# Nanobody designs against a Flavobacteriaceae DUF3606 protein

A lone histidine, at the end of a helix, marked the site on the target, a DUF3606 domain-containing protein from Flavobacteriaceae. A short loop followed it, and another helix presented isoleucines bordered by charged side chains. The binder was a 123-residue nanobody.

Target sequence: MDKNIKSKPSYNQDVLKIIKERHGYSYDYIRKSIRGDRVGIICDIIKSEYNRLNNEYKKLLENQTNRLKNEKNKP

Starting binder sequence: EVQLVESGGGLVQPGRSLTLSCAASGFAVSEYIMGWYRQAPGKQRELVAAIYDDKPAYADSVKGRFTISRDNAKNSIYLQMNSLRPEDTALYYCAIIDDYSRGSDDPENNVYWGQGTQVTVSS

This is the structural model for those sequences.
Amino acid sequence: MDKNIKSKPSYNQDVLKIIKERHGYSYDYIRKSIRGDRVGIICDIIKSEYNRLNNEYKKLLENQTNRLKNEKNKP
Amino acid sequence: EVQLVESGGGLVQPGRSLTLSCAASGFAVSEYIMGWYRQAPGKQRELVAAIYDDKPAYADSVKGRFTISRDNAKNSIYLQMNSLRPEDTALYYCAIIDDYSRGSDDPENNVYWGQGTQVTVSS
Repeated sequence: MDKNIKSKPSYNQDVLKIIKERHGYSYDYIRKSIRGDRVGIICDIIKSEYNRLNNEYKKLLENQTNRLKNEKNKP
Repeated sequence: EVQLVESGGGLVQPGRSLTLSCAASGFAVSEYIMGWYRQAPGKQRELVAAIYDDKPAYADSVKGRFTISRDNAKNSIYLQMNSLRPEDTALYYCAIIDDYSRGSDDPENNVYWGQGTQVTVSS
């Protein structure tokens, strides 16, 4: 099976929405910037913002998951 | 009223440095992607540097020589230009890059430019 036929980028929809609301670009433009389908300074800024926000989102989830494990029942 | 006032341009010799300033009013520079465009005679205007959330980005032609910065307290952005070359000769514009109030899907149509300041690099 040729994996080049199907690439499966998974976007954090909450982060996409934040970027759209902050900067006013279309979702298509934002996604293309993240993928590298468009190149340039503006795309670099959008990609950097996405990566920063997505990393913060993942950290928040990890912290909450760890807190719940520590507070909750141990089998 | 939104205003962008560029200053700091001039005539300099190759290899020298120059700092451009852009004083903004009517909005906070921290709210937008701010940047510098330049236009050489007979050329299209090109984005050379931008900054948002203290993260800069640069065109390949100026990377390592130019530094964009932002001072939120002075509501200003700057362009430090080092190792200037004759090909850096251009009119330099401060810009709001993501002025989405203009309502266009095309990112190039969402840019608000200042008046520009001339930089001439010549012997």

Structures and outcomes were computed rather than measured, with binding changes reflecting how a structure prediction model rated each interface. Numbering is sequential along each chain, not by an antibody scheme.

At the start, binder Ile33 in CDR1, Tyr52 in CDR2, and Asp98 and Tyr100 in CDR3 surrounded target His23. Binder Ile33, Leu47, Ala57 and Ile97 together covered target Ile41, Ile42 and Ile45.

## Design 1: valine in place of Tyr58, glycine in place of Asp99

Scored valine in place of Tyr58 with glycine in place of Asp99. Verdict: predicted gain. CDR2 position 58 only grazed target Ile41, before and after. In CDR3, Asp99 had lacked a steady partner, whereas Gly99 formed a backbone-to-backbone hydrogen bond with target His23.

Binder Tyr100 also bonded to the backbone of target Glu21, and binder Lys55 settled against target Ser48. Binder Asp98 lost its hydrogen bond to target His23 and its packing against Tyr25. Glycine's flexibility may have let the loop approach, though this design could not separate the changes. Both were carried forward in the new best design, the incumbent.

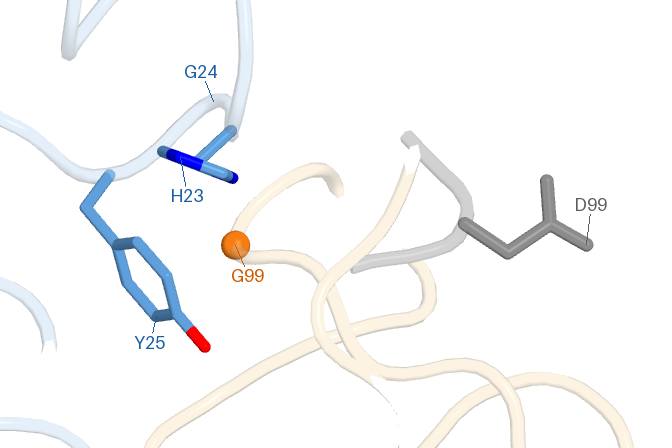
Glycine (orange) in place of Asp99 (gray), with the old binder laid onto the new pose and target His23, Gly24 and Tyr25 in blue. Each close-up shows one of several predicted models, with close polar atoms joined by dashes; some don't hold up in repeat predictions, and the text doesn't count them.

## Design 2: leucine in place of Ala57

With leucine in place of Ala57, the complex was predicted to hold far less tightly than the incumbent's. The CDR2 alanine had rested against target Ile41 and Ile45, and the variant could not be placed reliably. Leucine matched that greasy surface chemically but was probably too large.

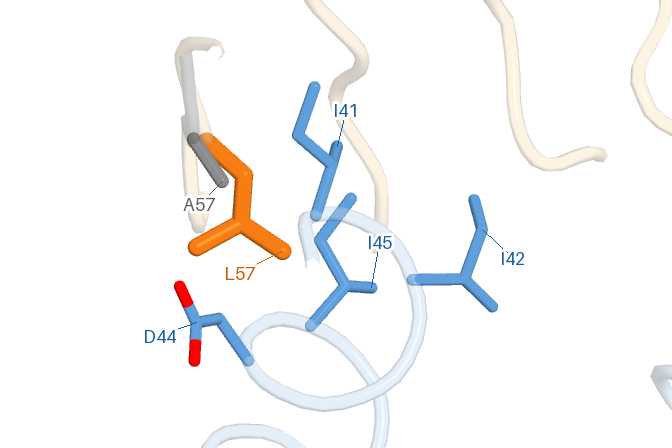
Leucine in place of Ala57, laid onto the earlier pose beside target Ile41, Ile42, Asp44 and Ile45.

## Design 3: leucine in place of Val58

For leucine in place of Val58, predicted affinity stayed about level. Both side chains merely brushed target Ile41, so the extra carbon apparently had little to bury. Valine was retained.

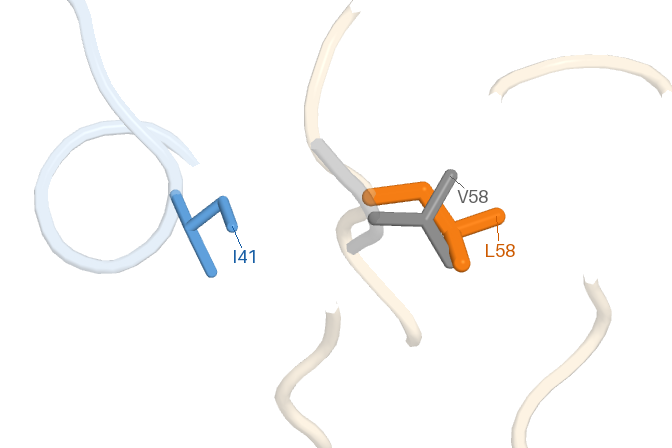
Leucine in place of Val58, near target Ile41.

## Design 4: tyrosine in place of Ile97

Scored tyrosine in place of Ile97. Verdict: predicted loss. This CDR3 position still leaned on target Ile42, but binder Lys55 came away from target Ser48. The larger ring may have shifted how the binder sat, and isoleucine stayed.

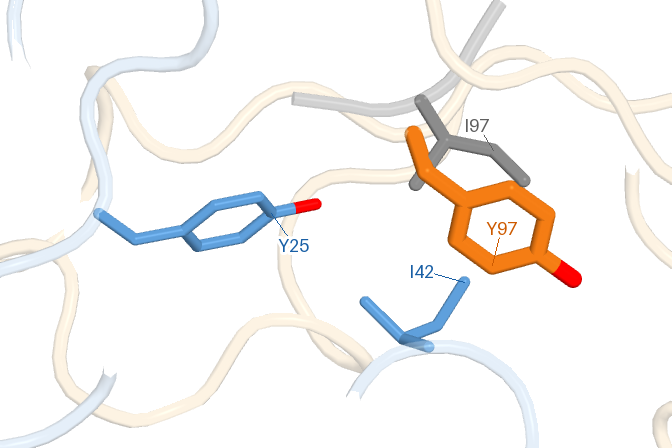
Tyrosine in place of Ile97, with target Tyr25 and Ile42.

## Design 5: isoleucine in place of Ala57

The design with isoleucine in place of Ala57 was modelled as binding much less tightly than the incumbent. Alanine's fit against target Ile41 and Ile45 gave way to an uncertain arrangement. As with leucine, crowding was the likely cause.

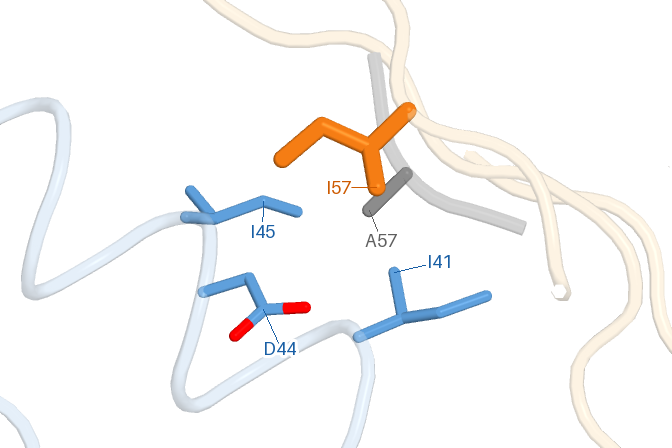
Isoleucine in place of Ala57, with target Ile41, Asp44 and Ile45.

## Design 6: aspartate in place of Tyr52

With aspartate in place of Tyr52, predicted affinity fell steeply. The CDR2 ring had lain against target His23 and Glu49, and no dependable pose emerged without it. Aspartate removed a broad packing surface and may also have been repelled by that glutamate.

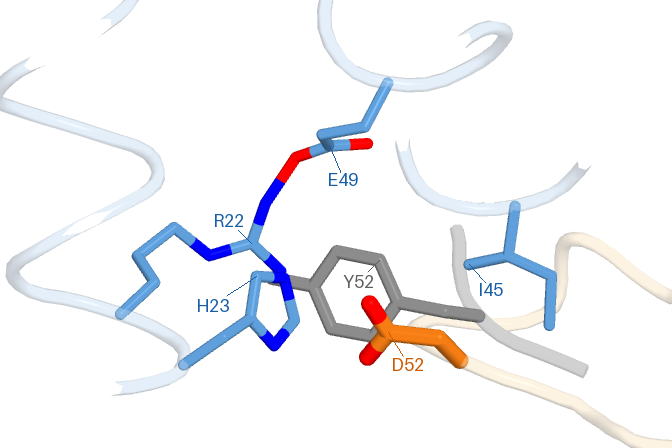
Aspartate in place of Tyr52, with target Arg22, His23, Ile45 and Glu49.

## Design 7: isoleucine in place of Ala57, asparagine in place of Gly99

Scored isoleucine in place of Ala57 with asparagine in place of Gly99. Verdict: large predicted loss. Alanine had contacted target Ile41 and Ile45 while glycine bonded to target His23, but the variant's placement was unresolved. The isoleucine alone had already been very costly, leaving asparagine's share unknown.

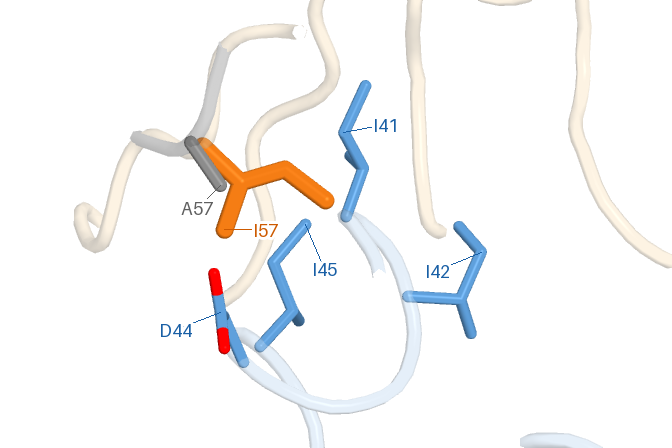
Isoleucine in place of Ala57, overlaid on the earlier pose with target Ile41, Ile42, Asp44 and Ile45.

## Design 8: asparagine in place of Tyr52, methionine in place of Ala59

With asparagine in place of Tyr52 and methionine in place of Ala59, the computed complex was far weaker than the incumbent's. Tyrosine had covered target His23 and Glu49, and alanine had only skimmed target Ile41. No convincing pose remained. Losing the ring could explain both this result and the aspartate one, although methionine may have contributed here.

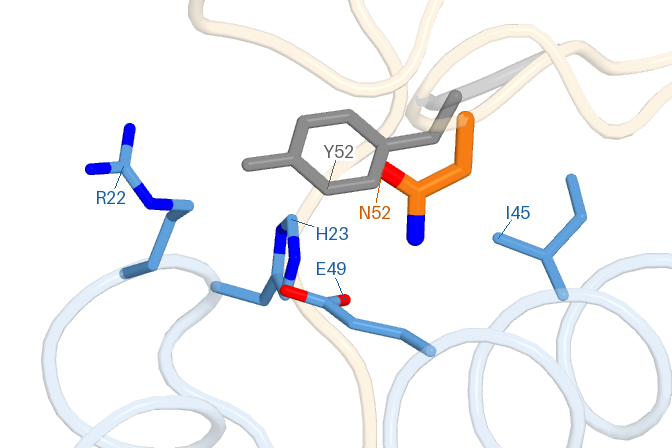
Asparagine in place of Tyr52, laid onto the earlier pose with target Arg22, His23, Ile45 and Glu49.

## Design 9: glutamate in place of Gly99

For glutamate in place of Gly99, expected affinity fell. The backbone bond to target His23 vanished, and glutamate found no lasting partner. Binder Tyr100 lost its contacts with target Glu21, His23 and Gly24. Binder Asp98 regained target His23 and Tyr25, and binder Ile33 reached that tyrosine too, apparently without compensating. This single change supported glycine's contribution to the first design.

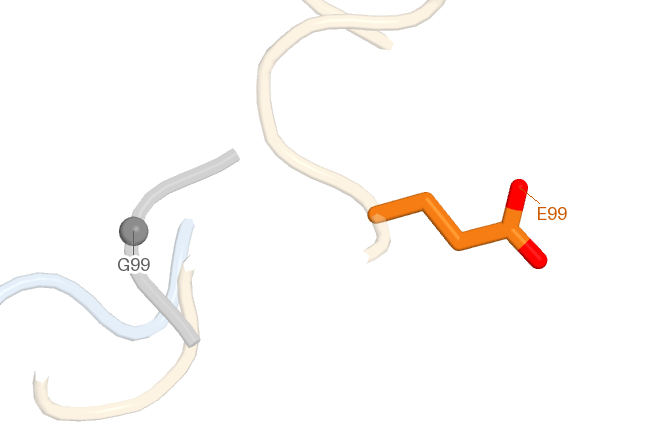
Glutamate in place of Gly99, with the old binder laid onto the new pose and no target residue near enough to draw.

## Design 10: glycine in place of Asp105

Scored glycine in place of Asp105. Verdict: predicted loss. The CDR3 aspartate had made only glancing contact with target Tyr29 and Arg38, whereas glycine bonded backbone to backbone with target Ser26. Binder Ile33 and Pro107 gained packing against target Tyr25, as did binder Tyr100 against target Glu21. These added contacts did not explain the loss, and aspartate stayed.

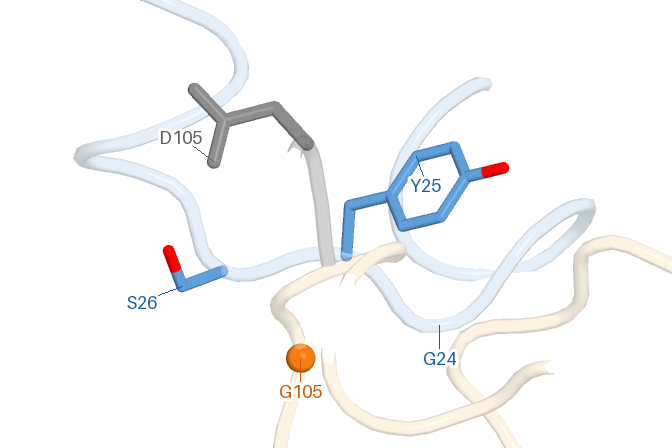
Glycine in place of Asp105, with the old binder laid onto the new pose beside target Gly24, Tyr25 and Ser26.

## Design 11: glutamate in place of Asp53

The design with glutamate in place of Asp53 was predicted to bind more tightly than the incumbent. In CDR2, aspartate had formed a salt bridge with target Arg52. Glutamate kept it and added one to target Arg22, plausibly because its extra methylene extended its reach. That seemed to outweigh the like charge of nearby target Glu49. This design became the incumbent.

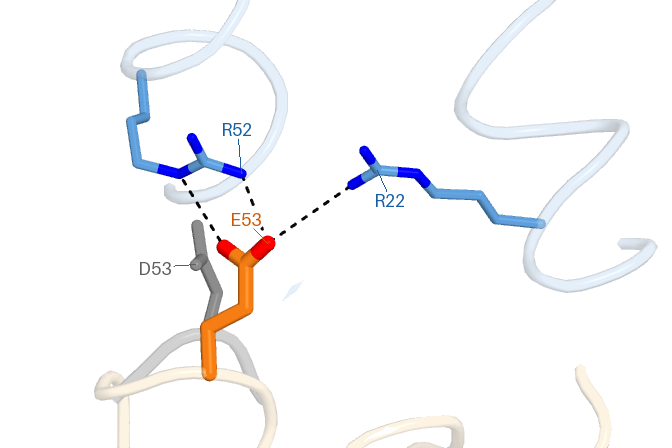
Glutamate in place of Asp53, with target Arg22 and Arg52.

## Design 12: leucine in place of Ile97, asparagine in place of Gly99

With leucine in place of Ile97 and asparagine in place of Gly99, predicted affinity dropped. Leucine preserved packing against target Ile42 and added a backbone hydrogen bond to target Tyr25, but asparagine lost glycine's bond to target His23.

Binder Tyr52 and Asp98 gained hydrogen bonds to target Arg22 and His23, respectively, while binder Lys55 and Ala57 lost contact with target Ser48 and Ile41. Removing glycine was a plausible cause, though neither change was isolated. Neither was kept.

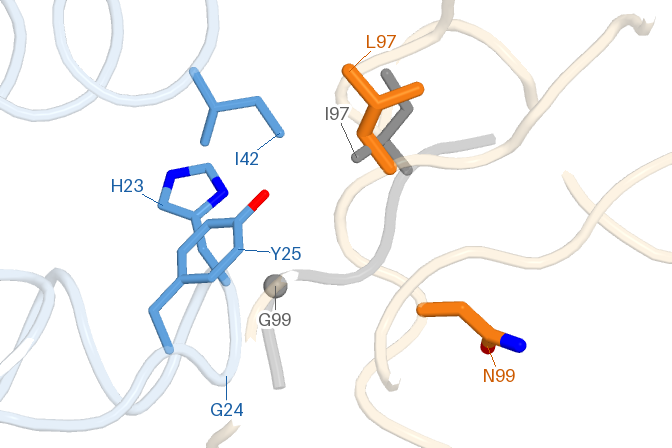
Leucine in place of Ile97 and asparagine in place of Gly99, with target His23, Gly24, Tyr25 and Ile42.

## Design 13: valine in place of Ala50

Scored valine in place of Ala50. Verdict: large predicted loss. The CDR2 alanine had lightly touched target Ile41, Ile42 and Ile45, and valine left the binder without a credible placement. What resembled a fillable gap probably had no room for a branched side chain.

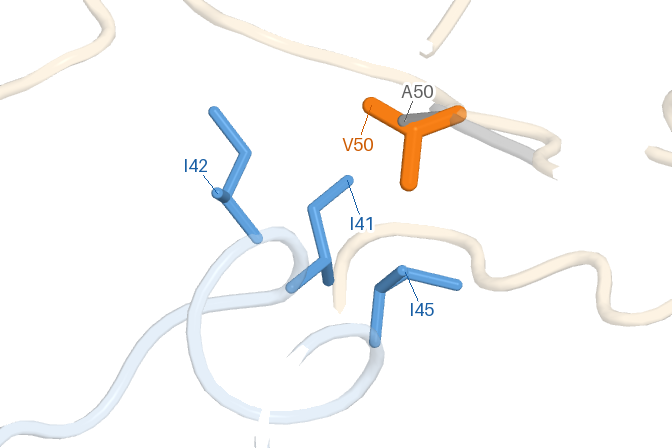
Valine in place of Ala50, with target Ile41, Ile42 and Ile45.

## Design 14: arginine in place of Asp98

For arginine in place of Asp98, predicted affinity rose. Both residues only grazed target His23 and Tyr25. Elsewhere in CDR3, Pro107 gained packing against target Ile42, and Tyr100 lost its packing against target Gly24. No new salt bridge appeared, and the contacts left the gain largely unexplained. Arginine joined the incumbent.

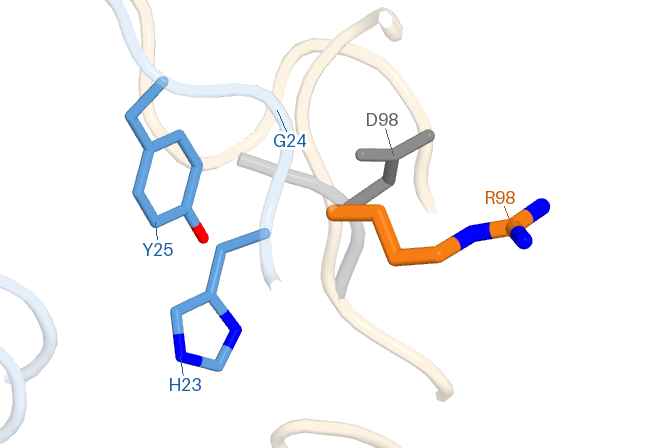
Arginine in place of Asp98, with target His23, Gly24 and Tyr25.

## Design 15: valine in place of Gly99

Scored valine in place of Gly99. Verdict: large predicted loss. Valine forfeited the backbone bond to target His23 and made no stable contact, while binder Ile33 parted from target Ile42. Binder Glu53 no longer sat close to target Glu49, but any relief of repulsion seemed insufficient. Valine probably could not adopt glycine's backbone shape.

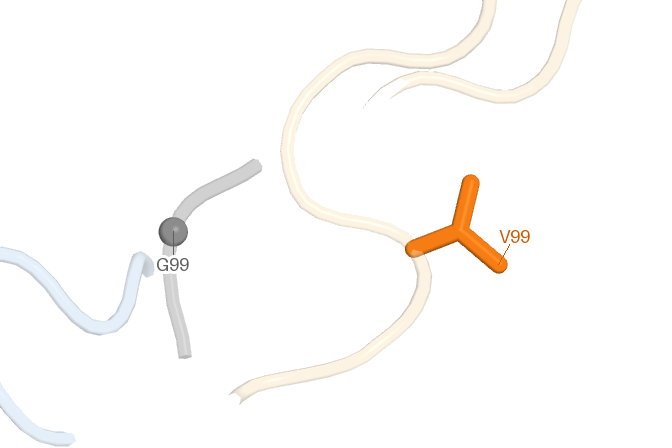
Valine in place of Gly99, with the old binder laid onto the new pose and no target residue within drawing range.

## Design 16: methionine in place of Gly99

With methionine in place of Gly99, the modelled complex held far less tightly than the incumbent's. Again the bond to target His23 went unreplaced, and binder Ile33 lost target Ile42. Methionine is flexible and unbranched, which suggested that the difficulty lay in having a side chain here at all.

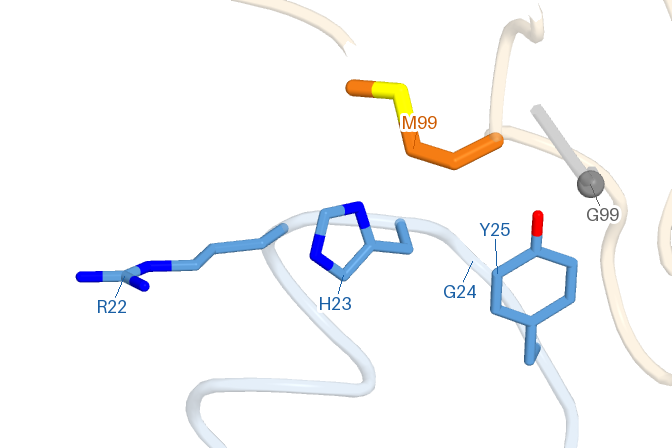
Methionine in place of Gly99, with target Arg22, His23, Gly24 and Tyr25.

## Design 17: serine in place of Ile33, threonine in place of Tyr100

For serine in place of Ile33 with threonine in place of Tyr100, computed affinity fell sharply. Isoleucine had spanned target His23, Tyr25, Ile42 and Ile45, and the tyrosine's backbone had bonded to that of target Gly24. The variant had no trustworthy pose. Small, polar serine likely left the hydrophobic patch poorly covered, but threonine's effect could not be separated.

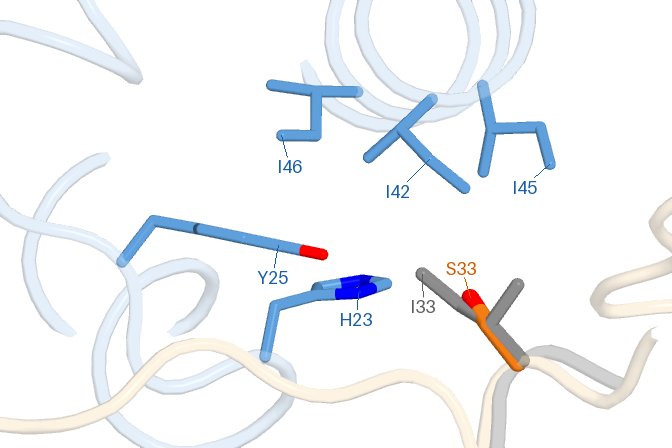
Serine in place of Ile33, with target His23, Tyr25, Ile42, Ile45 and Ile46.

## Design 18: valine in place of Ile33

Scored valine in place of Ile33. Verdict: large predicted loss. Just one carbon smaller, valine retained target Ile45 but no longer reached His23, Tyr25 or Ile42. This CDR1 position appeared to need isoleucine's length as well as its hydrophobicity, and the incumbent stood.

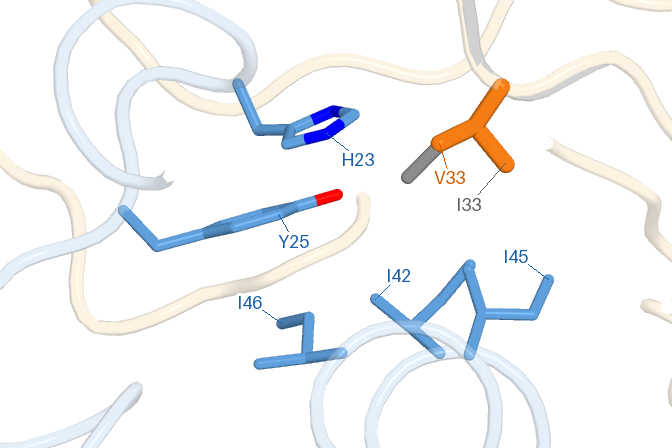
Valine in place of Ile33, with target His23, Tyr25, Ile42, Ile45 and Ile46.

## The final incumbent and what the target favored

Design 14 was the best overall, carrying Glu53, Val58, Arg98 and Gly99. It was predicted to bind far better than the start, with moderate confidence in its interface.

Final binder sequence: EVQLVESGGGLVQPGRSLTLSCAASGFAVSEYIMGWYRQAPGKQRELVAAIYEDKPAVADSVKGRFTISRDNAKNSIYLQMNSLRPEDTALYYCAIIRGYSRGSDDPENNVYWGQGTQVTVSS

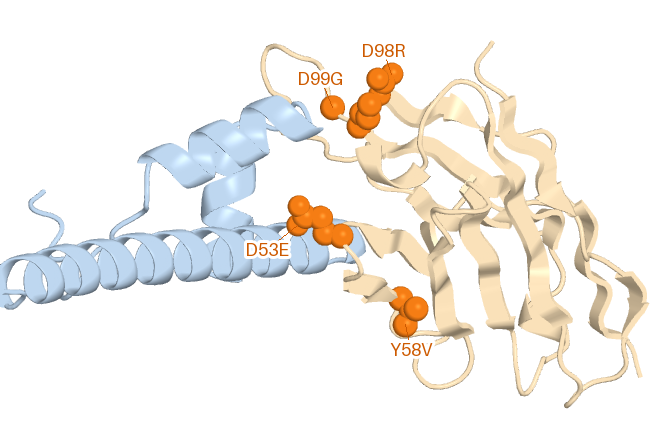
The final complex, with the target pale blue, the binder pale orange and side chains that differ from the start as orange spheres.

The predictions favored a closely fitted hydrophobic cover for target Ile41, Ile42 and Ile45. On the binder, that meant isoleucine at 33 and 97, small alanines at 50 and 57, and framework Leu47, which was never varied. Binder Tyr52 laid an aromatic ring against target His23, Ile45 and Glu49, while the long acidic side chain of Glu53 bridged target Arg22 and Arg52.

Along target His23 to Ser26, the predictions favored backbone hydrogen bonds, supplied by binder Gly99, Tyr100, Ser104 and Pro107. They also preferred arginine to aspartate at binder position 98 and aspartate to glycine at 105, for unclear reasons, and accepted valine or leucine at 58. They weighed against adding bulk at 50 or 57, placing tyrosine at 97, shortening 33, removing the ring at 52, and every side chain tried at 99.